The target is a protein from Mamiellales that contains a tyrosine-specific protein phosphatase domain, and this sequence may cover only part of it: MRDEASGYEKRAAESAAAGVEEKRPPRGGDAPAPGSWSWTLNWDHVMFDTRGRVIEEPTKEDMARARVLIGSCPRNAEDVDRLVDEAGVEAIVCLQCSLCHAAMEIDWQSVRRRAIERGVMIVQVNVRDFDRLDQAKMLPEAVRKLAAFQAMGKRTYVHCTAGINRASLTVVGYLTFVKMFDLEAALHAVRTSRPQANPYVVSWEIARARLLAHRLEDIYLYSQVDAGGNTIDDGGDWIKRDLERAEKGVIAEVFKRAIDTDLSMYGALIEGDYQQQRH

The starting design is a 67-residue minibinder: MAYKKGQKLTPRDIAILKFLLAYLKWYKKPLEKLLESGKFSDEEEKEIREMIKNIEDDMKEAREFLS

Folding the sequences together gives this model.
């Protein structure tokens, strides 16, 4: 467990130390318009603890320690500044494609440039909105980018246009594929943190199946060892084994290897050069 | 998402689904404006039309949960 404070975390801790009551802080940015939709910059902190459990009643300190945020798209340099100044964002994973940027009248290069100027790492993973198959196809890459930033200790903002679909799916994928949550626990964590989150579960199911394709031997080998690391003595009768745990373990190992490769390569590059999609 | 067939909906679930309908309706407008602009390739216009159709399908699904 690692707790490397950012400037945002220090400011939140200082506010609590000044005797301010420990009520839950308000949600980030501007409130969504509940009677009719209009776009606002808004975000939520994804609340889970170091043991991977949902934090049901987060404190200001829990919010300050949160390393994953879900939200709507920044439209311009001012929105980037708000994410840095108000939320302490250190990395951004954008799931919008170019047509999404056009629809929102976003000059994406201006957003990227401002992020780089503020020392914020930023990547775009092009995911077609409302397309369940494209989201299934792109989910592993989106999760890999998020997981890499998390391994670097970066407070990471995951967004699409509204932070409802593609961004929430990416965080569910991260919690399940990398952090080994059950799907229902991951959905609960995301939707408790951001009630409007509405990921396509079918896209998750397809992505998971593809990650496990052609890995029966890996699943078998992983299943020989229980959760405590002890070899199971069942005479090779793998039907009696906890295959769901083995599947999670195989998937997590895929991402661990991909992340280790990315981190090794990034360590050799100057900050900011790591802006392209990674396999 | 991820509401399942036959799932009991709380008042909070209903509010979230109504919010989703408003979001989907809102998002159609800028996509329709892109089509009207004439600035996109035939392939890009096909992609935009597919997004709009999928939005309409999602709206239909949400309305079915609310009915």
């Amino acid at each position: 467990m690692r707790d490397e404070a950012s400037g945002y975390e220090k400011r939140a801790a200082e506010s609590a130390a000044a005797g301010v009551e420990e009520k839950r802080p308000p949600r980030g940015g501007d409130a969504p318009a509940p009677g009719s939709w209009s776009w606002t910059l808004n975000w939520d902190h994804v609340m889970f603890d170091t043991r991977g459990r949902v934090i049901e009643e987060p404190t200001k300190e829990d919010m300050a320690r949160a390393r994953v945020l879900i939200g709507s798209c920044p439209r311009n340099a001012e929105d980037v500044d708000r994410l840095v100044d108000e939320a302490g964002v250190e990395a951004i994973v954008c799931l919008q494609c170019s047509l999404c940027h056009a629809a929102m009248e976003i000059d994406w290069q201006s957003v990227r440039r401002r992020a780089i100027e503020r020392g914020v790492m930023i990547v775009q993973v092009n995911v077609r909105d409302f397309d369940r198959l494209d989201q299934a196809k792109m989910l592993p890459e989106a999760v890999r980018k998020l997981a890499a930033f998390q391994a670097m200790g970066k407070r990471t903002y995951v967004h699409c246009t509204a932070g409802i679909n593609r961004a929430s799916l990416t965080v569910v994928g991260y919690l399940t594929f990398v952090k080994m949550f059950d799907l229902e626990a991951a959905l609960h964590a995301v939707r408790t943190s951001r009630p409007q989150a509405n990921p396509y579960v079918v896209s998750w199911e397809i992505a998971r199946a593809r990650l496990l394709a052609h890995r029966l031997e890996d699943i078998y080998l992983y299943s020989q060892v229980d959760a405590g690391g002890n070899t199971i003595d069942d005479g090779g009768d793998w039907i009696k084994r906890d295959l769901e745990r083995a599947e999670k373990g195989v998937i997590a190992e895929v991402f661990k290897r991909a992340i280790d490769t990315d981190l090794s390569m990034y360590g050799a590059l100057i900050e900011g050069d790591y802006q392209q999609q990674r396999h | 998402m991820a509401y399942k067939k036959g799932q009991k909906l709380t008042p909070r679930d209903i509010a979230i689904l109504k919010f989703l309908l408003a979001y989907l309706k809102w998002y159609k407008k800028p996509l329709e404006k892109l089509l009207e602009s004439g600035k996109f390739s035939d392939e890009e216009e096909k992609e935009i039309r597919e997004m709009i159709k999928n939005i309409e399908d999602d709206m239909k699904e949400a309305r079915e949960f609310l009915s």

Now the site. The binder's first helix lies against target residues W37, W39, A103, M104, T161, I164 and P195. Its second helix reaches the target's L99, R128, R132 and Y200, and both helices meet the target's F130. The binder's N-terminal loop sits by target R191, N198 and P199. All structures and binding changes here come from computation, and none has been measured.

Each variant is built on the best design so far and compared with it. Edited positions always belong to the binder, and the residues they touch belong to the target.

We begin with I to Y at position 55, where the isoleucine rests on the target's F130. Predicted affinity decreases sharply, and no reliable pose emerges. A large, rigid ring with a hydroxyl may not fit the space that isoleucine fills.

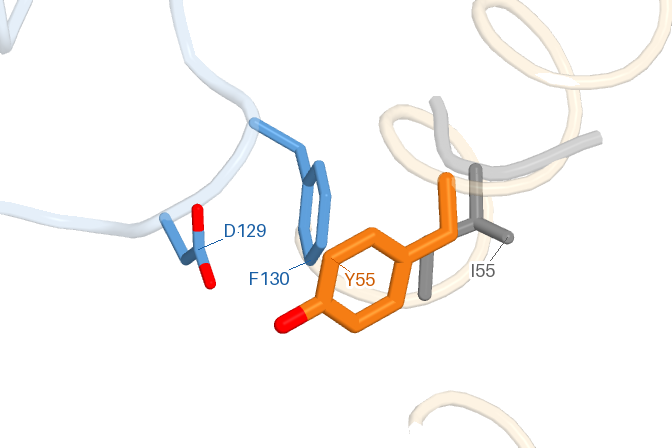
I to Y at position 55, overlaid on the earlier pose, with the old side chain gray, the new one orange and target D129 and F130 blue. Throughout, dashed lines are the polar contacts of just the one model drawn; a bond that most other predictions lack is treated as absent in the text.

Next come M to A at position 1, L to N at 20 and Y to L at 23. M1 and L20 only graze the target, while Y23 lies against W37, A162 and I164. The modelled interaction gets weaker, and the binder's placement becomes uncertain. Losing the ring at 23 is a plausible cause, though any of the edits could contribute.

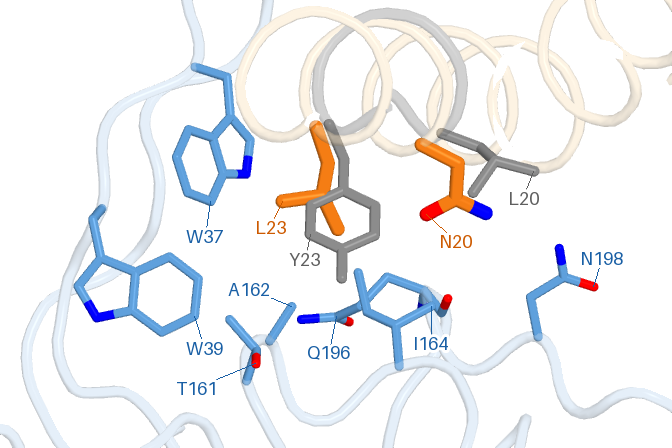
Y to L at position 23 and L to N at 20, with target W37, A162, I164 and N198.

Consider M to Q at position 1, L to F at 34 and E to S at 47. Beyond M1's light contact, L34 sits on A102 and A103, and E47 touches L99 and forms a salt bridge with R128. The set is predicted to be very harmful, leaving no dependable pose. Serine cannot supply the charge, and phenylalanine may crowd the alanines.

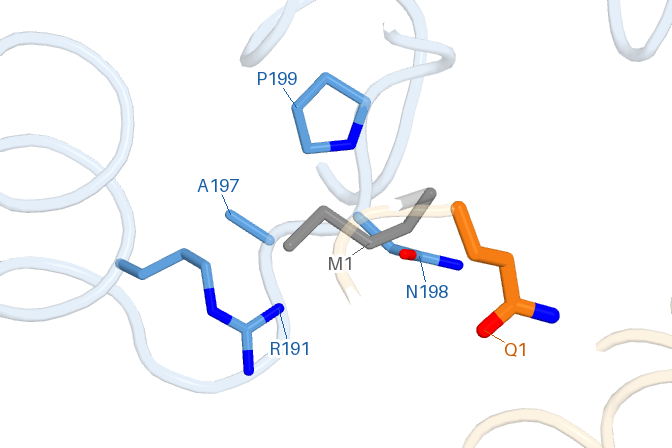
M to Q at position 1, with target R191, N198 and P199.

Another variant has M to L at position 1, L to V at 20, A to L at 22 and M to A at 51. Of the old residues, only A22 makes close contact, with W37. Predicted affinity falls steeply, and the pose is unresolved. Leucine could be too large against W37, or removing M51 could loosen the binder's own core.

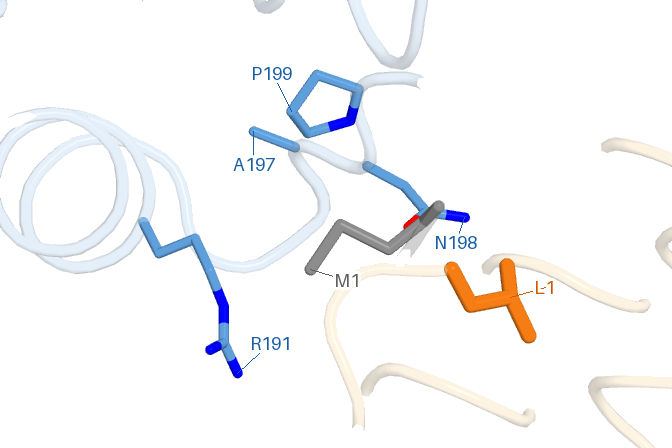
M to L at position 1, beside target R191, N198 and P199.

Now take A to K at position 2, F to I at 19 and L to V at 24. A2 brushes N198, P199 and V201; F19 covers P32, P34, W37 and Q196; L24 meets F130. This is predicted to weaken binding, with no trustworthy pose. Valine may fall short of F130, or lysine may be unwelcome near the target's R191.

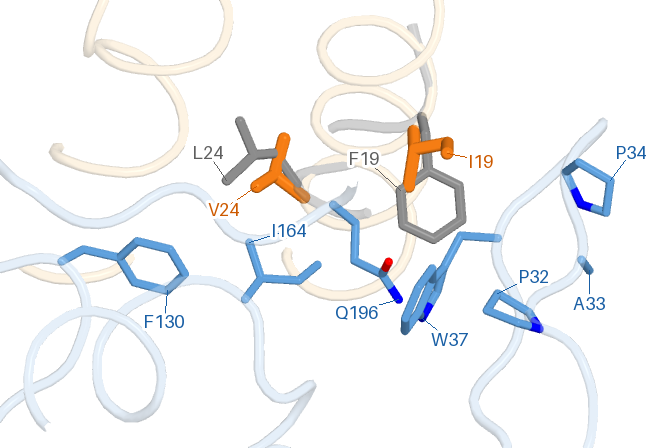
F to I at position 19 and L to V at 24, overlaid on the earlier pose, with target P32, P34, W37 and F130.

We turn to Y to H at position 3, I to A at 16 and I to F at 55. Y3 hydrogen bonds to R191, I16 leans on P195, and I55 on F130. The modelled interaction gets much weaker, and the binder finds no clear placement. The edits cannot be separated, but a ring at 55 again accompanies a large loss.

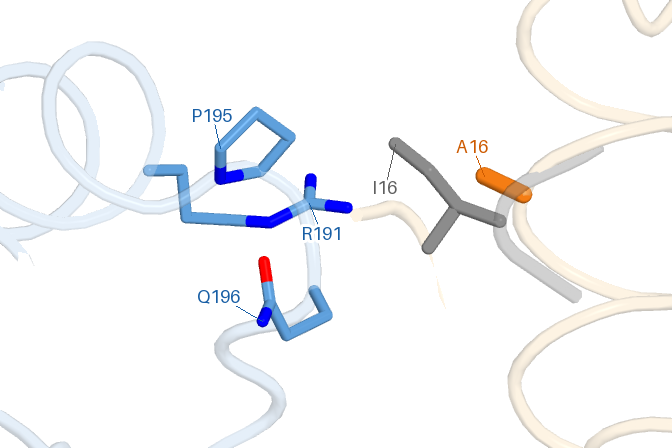
I to A at position 16, overlaid on the earlier pose, with target R191, P195 and Q196.

Here is a single edit, L to E at position 24, where leucine contacts F130. It is predicted to weaken binding greatly, and no convincing pose remains. The likely cost is burying a carboxylate against a nonpolar ring.

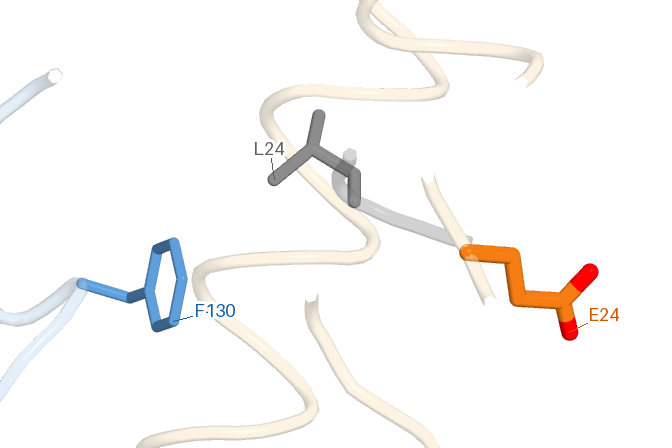
L to E at position 24, overlaid on the earlier pose, with target F130.

Then comes W to K at position 26, where tryptophan spans W37, W39 and M104. Predicted affinity decreases heavily, with the pose left in doubt. A thin, charged lysine probably cannot replace a broad indole on this hydrophobic patch.

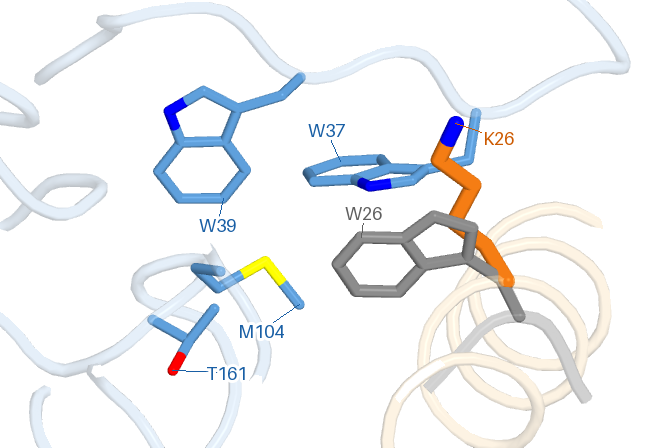
W to K at position 26, with target W37, W39 and M104.

The next variant combines A to I at position 2, L to R at 34 and I to V at 55. The old residues lie near N198, on A102 and A103, and on F130, respectively. Together they are predicted to be harmless but no help, so we keep the starting design. I2 nestles against R191, N198 and P199, R34 forms a salt bridge with E105, and V55 still reaches F130. Elsewhere, the binder's Y27 loses its hydrogen bond to T161, so gains and losses may cancel.

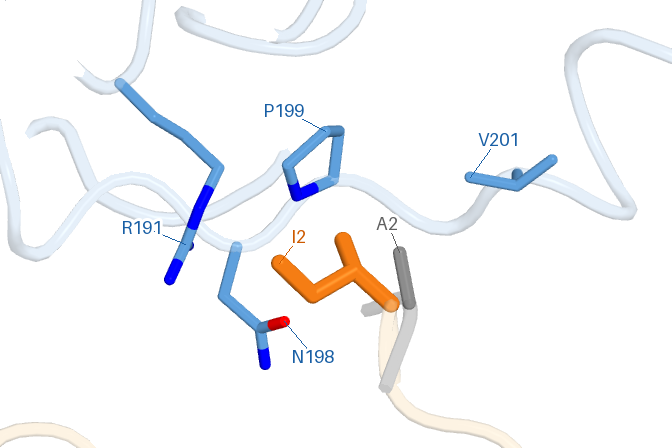
A to I at position 2, with target R191, N198, P199 and V201.

Now the first helix receives F to W at position 19, L to N at 20, Y to Q at 23 and L to F at 24. The old residues face the stretch that includes W37, I164 and F130. Predicted affinity is about unchanged, and the edits are set aside. The pose, however, is different: W19 lies against M121, V123 and F149, and F24 against R112, I116 and I122. The tie therefore says little about what the original site tolerates.

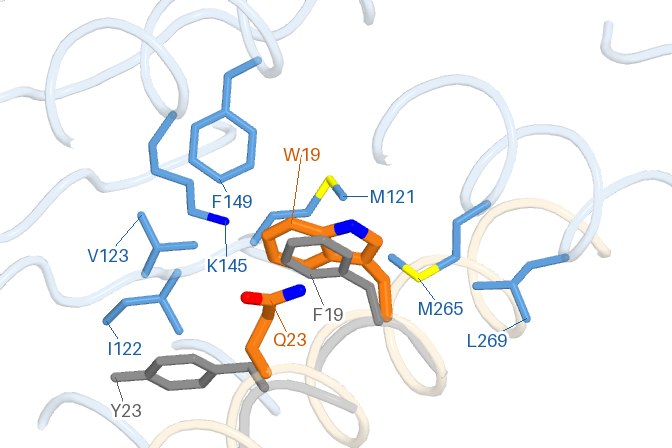
F to W at position 19 and Y to Q at 23, with the two binders overlaid near target M121, V123 and F149.

Next are Y to F at position 3, K to E at 4, Q to G at 7 and W to F at 26. Y3 bonds to R191, K4 skims E184, Q7 has no lasting contact, and W26 covers the patch around W37. The combination is predicted to be harmful, and its pose is unreliable. The missing hydroxyl at 3 and the smaller ring at 26 are both candidates.

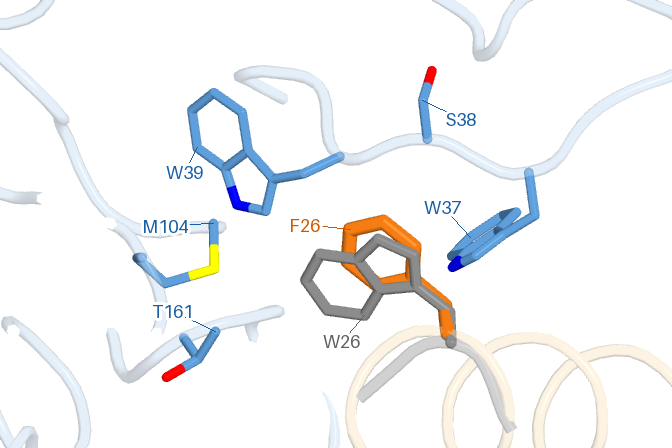
W to F at position 26, with target W37, W39 and M104.

Let us look at P to K at position 30, where proline, within the first helix, touches A103. Predicted affinity increases, and this becomes the best design so far. Lysine hardly meets A103, so its contacts do not explain the gain. Proline lacks the backbone NH that a helix uses for hydrogen bonding, and replacing it may steady the helix.

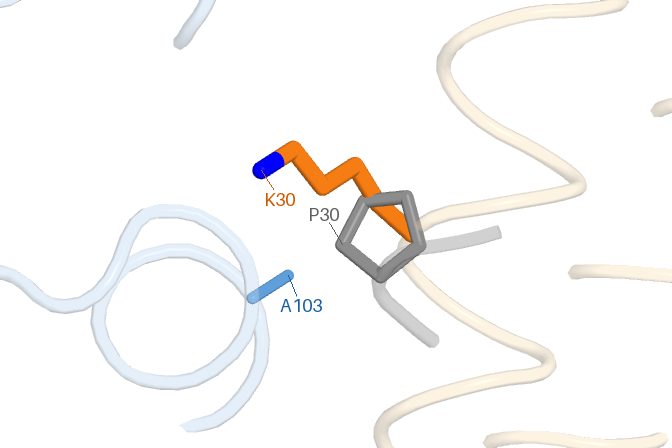
P to K at position 30, beside target A103.

With K30 in place, we have M to Y at position 1, K to M at 4 and E to P at 61. All three old residues touch the target only lightly here, E61 at R132. The modelled interaction weakens. Y1 grazes L187 and R191, M4 and P61 make no lasting contact, and the binder's A2 loses its backbone hydrogen bond to N198. A displaced N-terminus or a proline disturbing the second helix could be responsible.

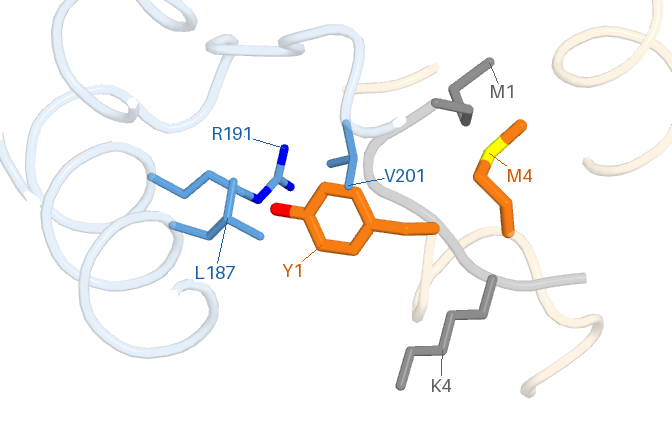
M to Y at position 1 and K to M at 4, with the two binders overlaid near target L187, R191 and V201.

Now try A to S at position 2, R to A at 12, E to D at 47 and N to H at 54. A2 touches R191 and N198, R12 and E47 form salt bridges with E21 and R128, and N54 bonds to the backbone of F130. The set is predicted to be neutral and is not kept. S2 hydrogen bonds to R191 and N198, and D47 keeps the bridge to R128. Those may offset the salt bridge lost at 12 and the hydrogen bond lost at 54.

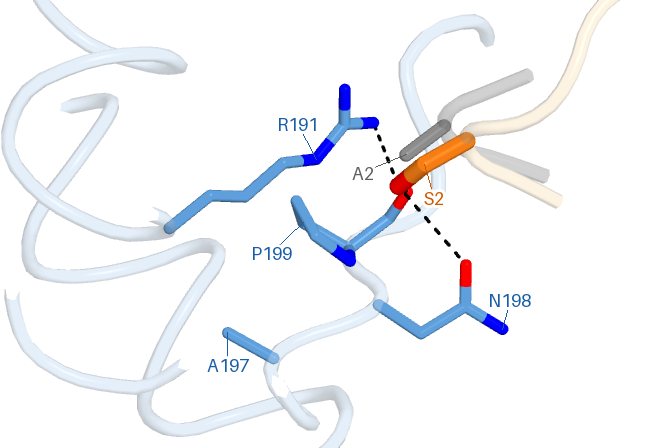
A to S at position 2, with target R191, N198 and P199.

We return to the first helix for L to Y at position 20, where leucine only just reaches I164 and N198. The edit is predicted to be helpful and is carried forward. Tyrosine presses on I164 and hydrogen bonds to N165, while the binder's Y23 gains contact with F130. The longer side chain seems to fill a gap, offering both a nonpolar face and a polar tip.

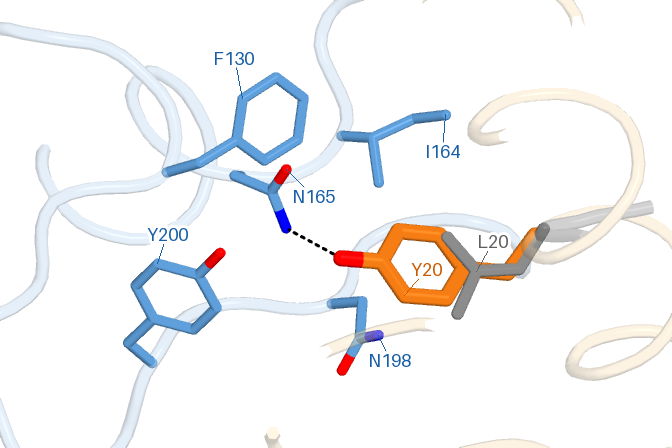
L to Y at position 20, with target F130, I164 and N165.

On that design come A to V at position 2, L to M at 34 and I to L at 48. A2 lies against R191 and P199, L34 against A102 and A103, and I48 against L99. The modelled interaction gets stronger, so all three stay. V2 fits against R191, N198 and P199, M34 and L48 keep their predecessors' partners, and the binder's E44 now touches L99. A closer hydrophobic fit may be the reason, though no single edit can take the credit.

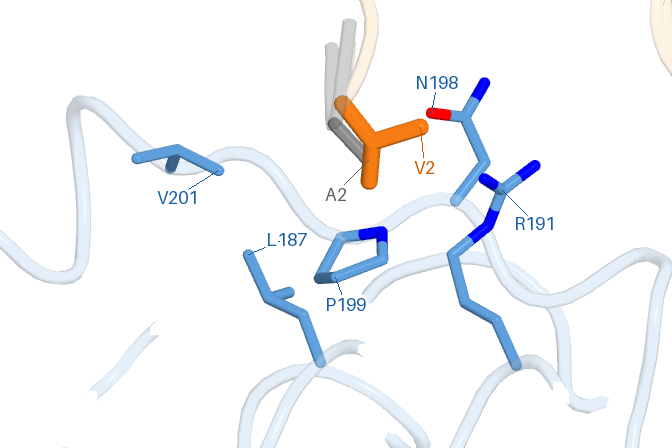
A to V at position 2, with target R191, N198 and P199.

Then take F to E at position 19, Y to F at 27, L to P at 31 and A to V at 62. F19 rests on P32, W37 and Q196, and Y27 lies on F130 and T161 while hydrogen bonding to D129. L31 brushes A103, and A62 has no steady partner. These edits are predicted to strengthen binding and are kept. F27 now touches A103 and M104 as well as F130 and T161, and the binder's K30 reaches M104. E19 keeps only faint contact with W37, and P31 and V62 have none that persists. Dropping the hydroxyl may let the ring at 27 settle more snugly, but that edit is never tested alone.

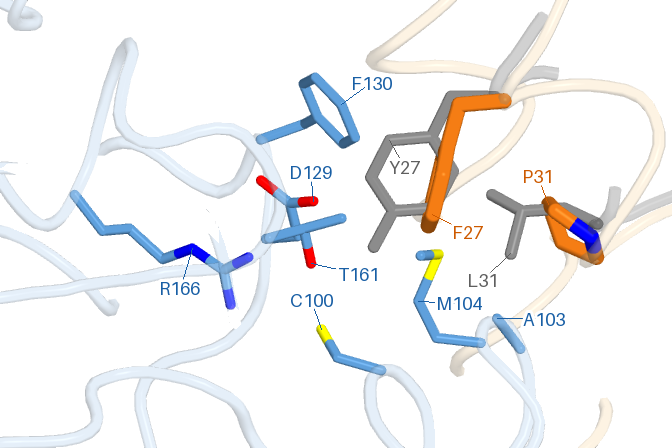
Y to F at position 27 and L to P at 31, with target A103, M104, F130 and T161.

That variant is the best overall, with a confidently modelled interface and predicted binding far stronger than at the start. It carries the edits at positions 2, 19, 20, 27, 30, 31, 34, 48 and 62: MVYKKGQKLTPRDIAILKEYLAYLKWFKKKPEKMLESGKFSDEEEKELREMIKNIEDDMKEVREFLS

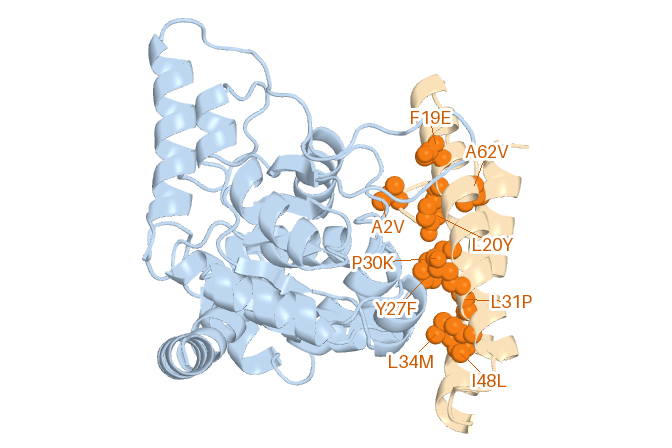
The final complex, with the target pale blue, the binder pale orange and the changed side chains as orange spheres.

So what does this target want? The predictions favor a hydrophobic center: the binder's W26 across target W37, W39 and M104, and aliphatic residues at binder positions 24 and 55 against target F130. They favor tyrosine at 20 by target I164, and lysine over proline at 30. With less direct evidence, they support aromatic rings at 23 and 27, valine at 2, methionine at 34 and leucine at 48. Around the edge, the best design keeps Y3 bonded to target R191 and acidic residues at 47, 58 and 61 paired with target R128 and R132.

The predictions argue against glutamate at 24, lysine at 26 and a bulky ring at 55. Proline depends on its position, since the best design loses one at 30 yet carries one at 31.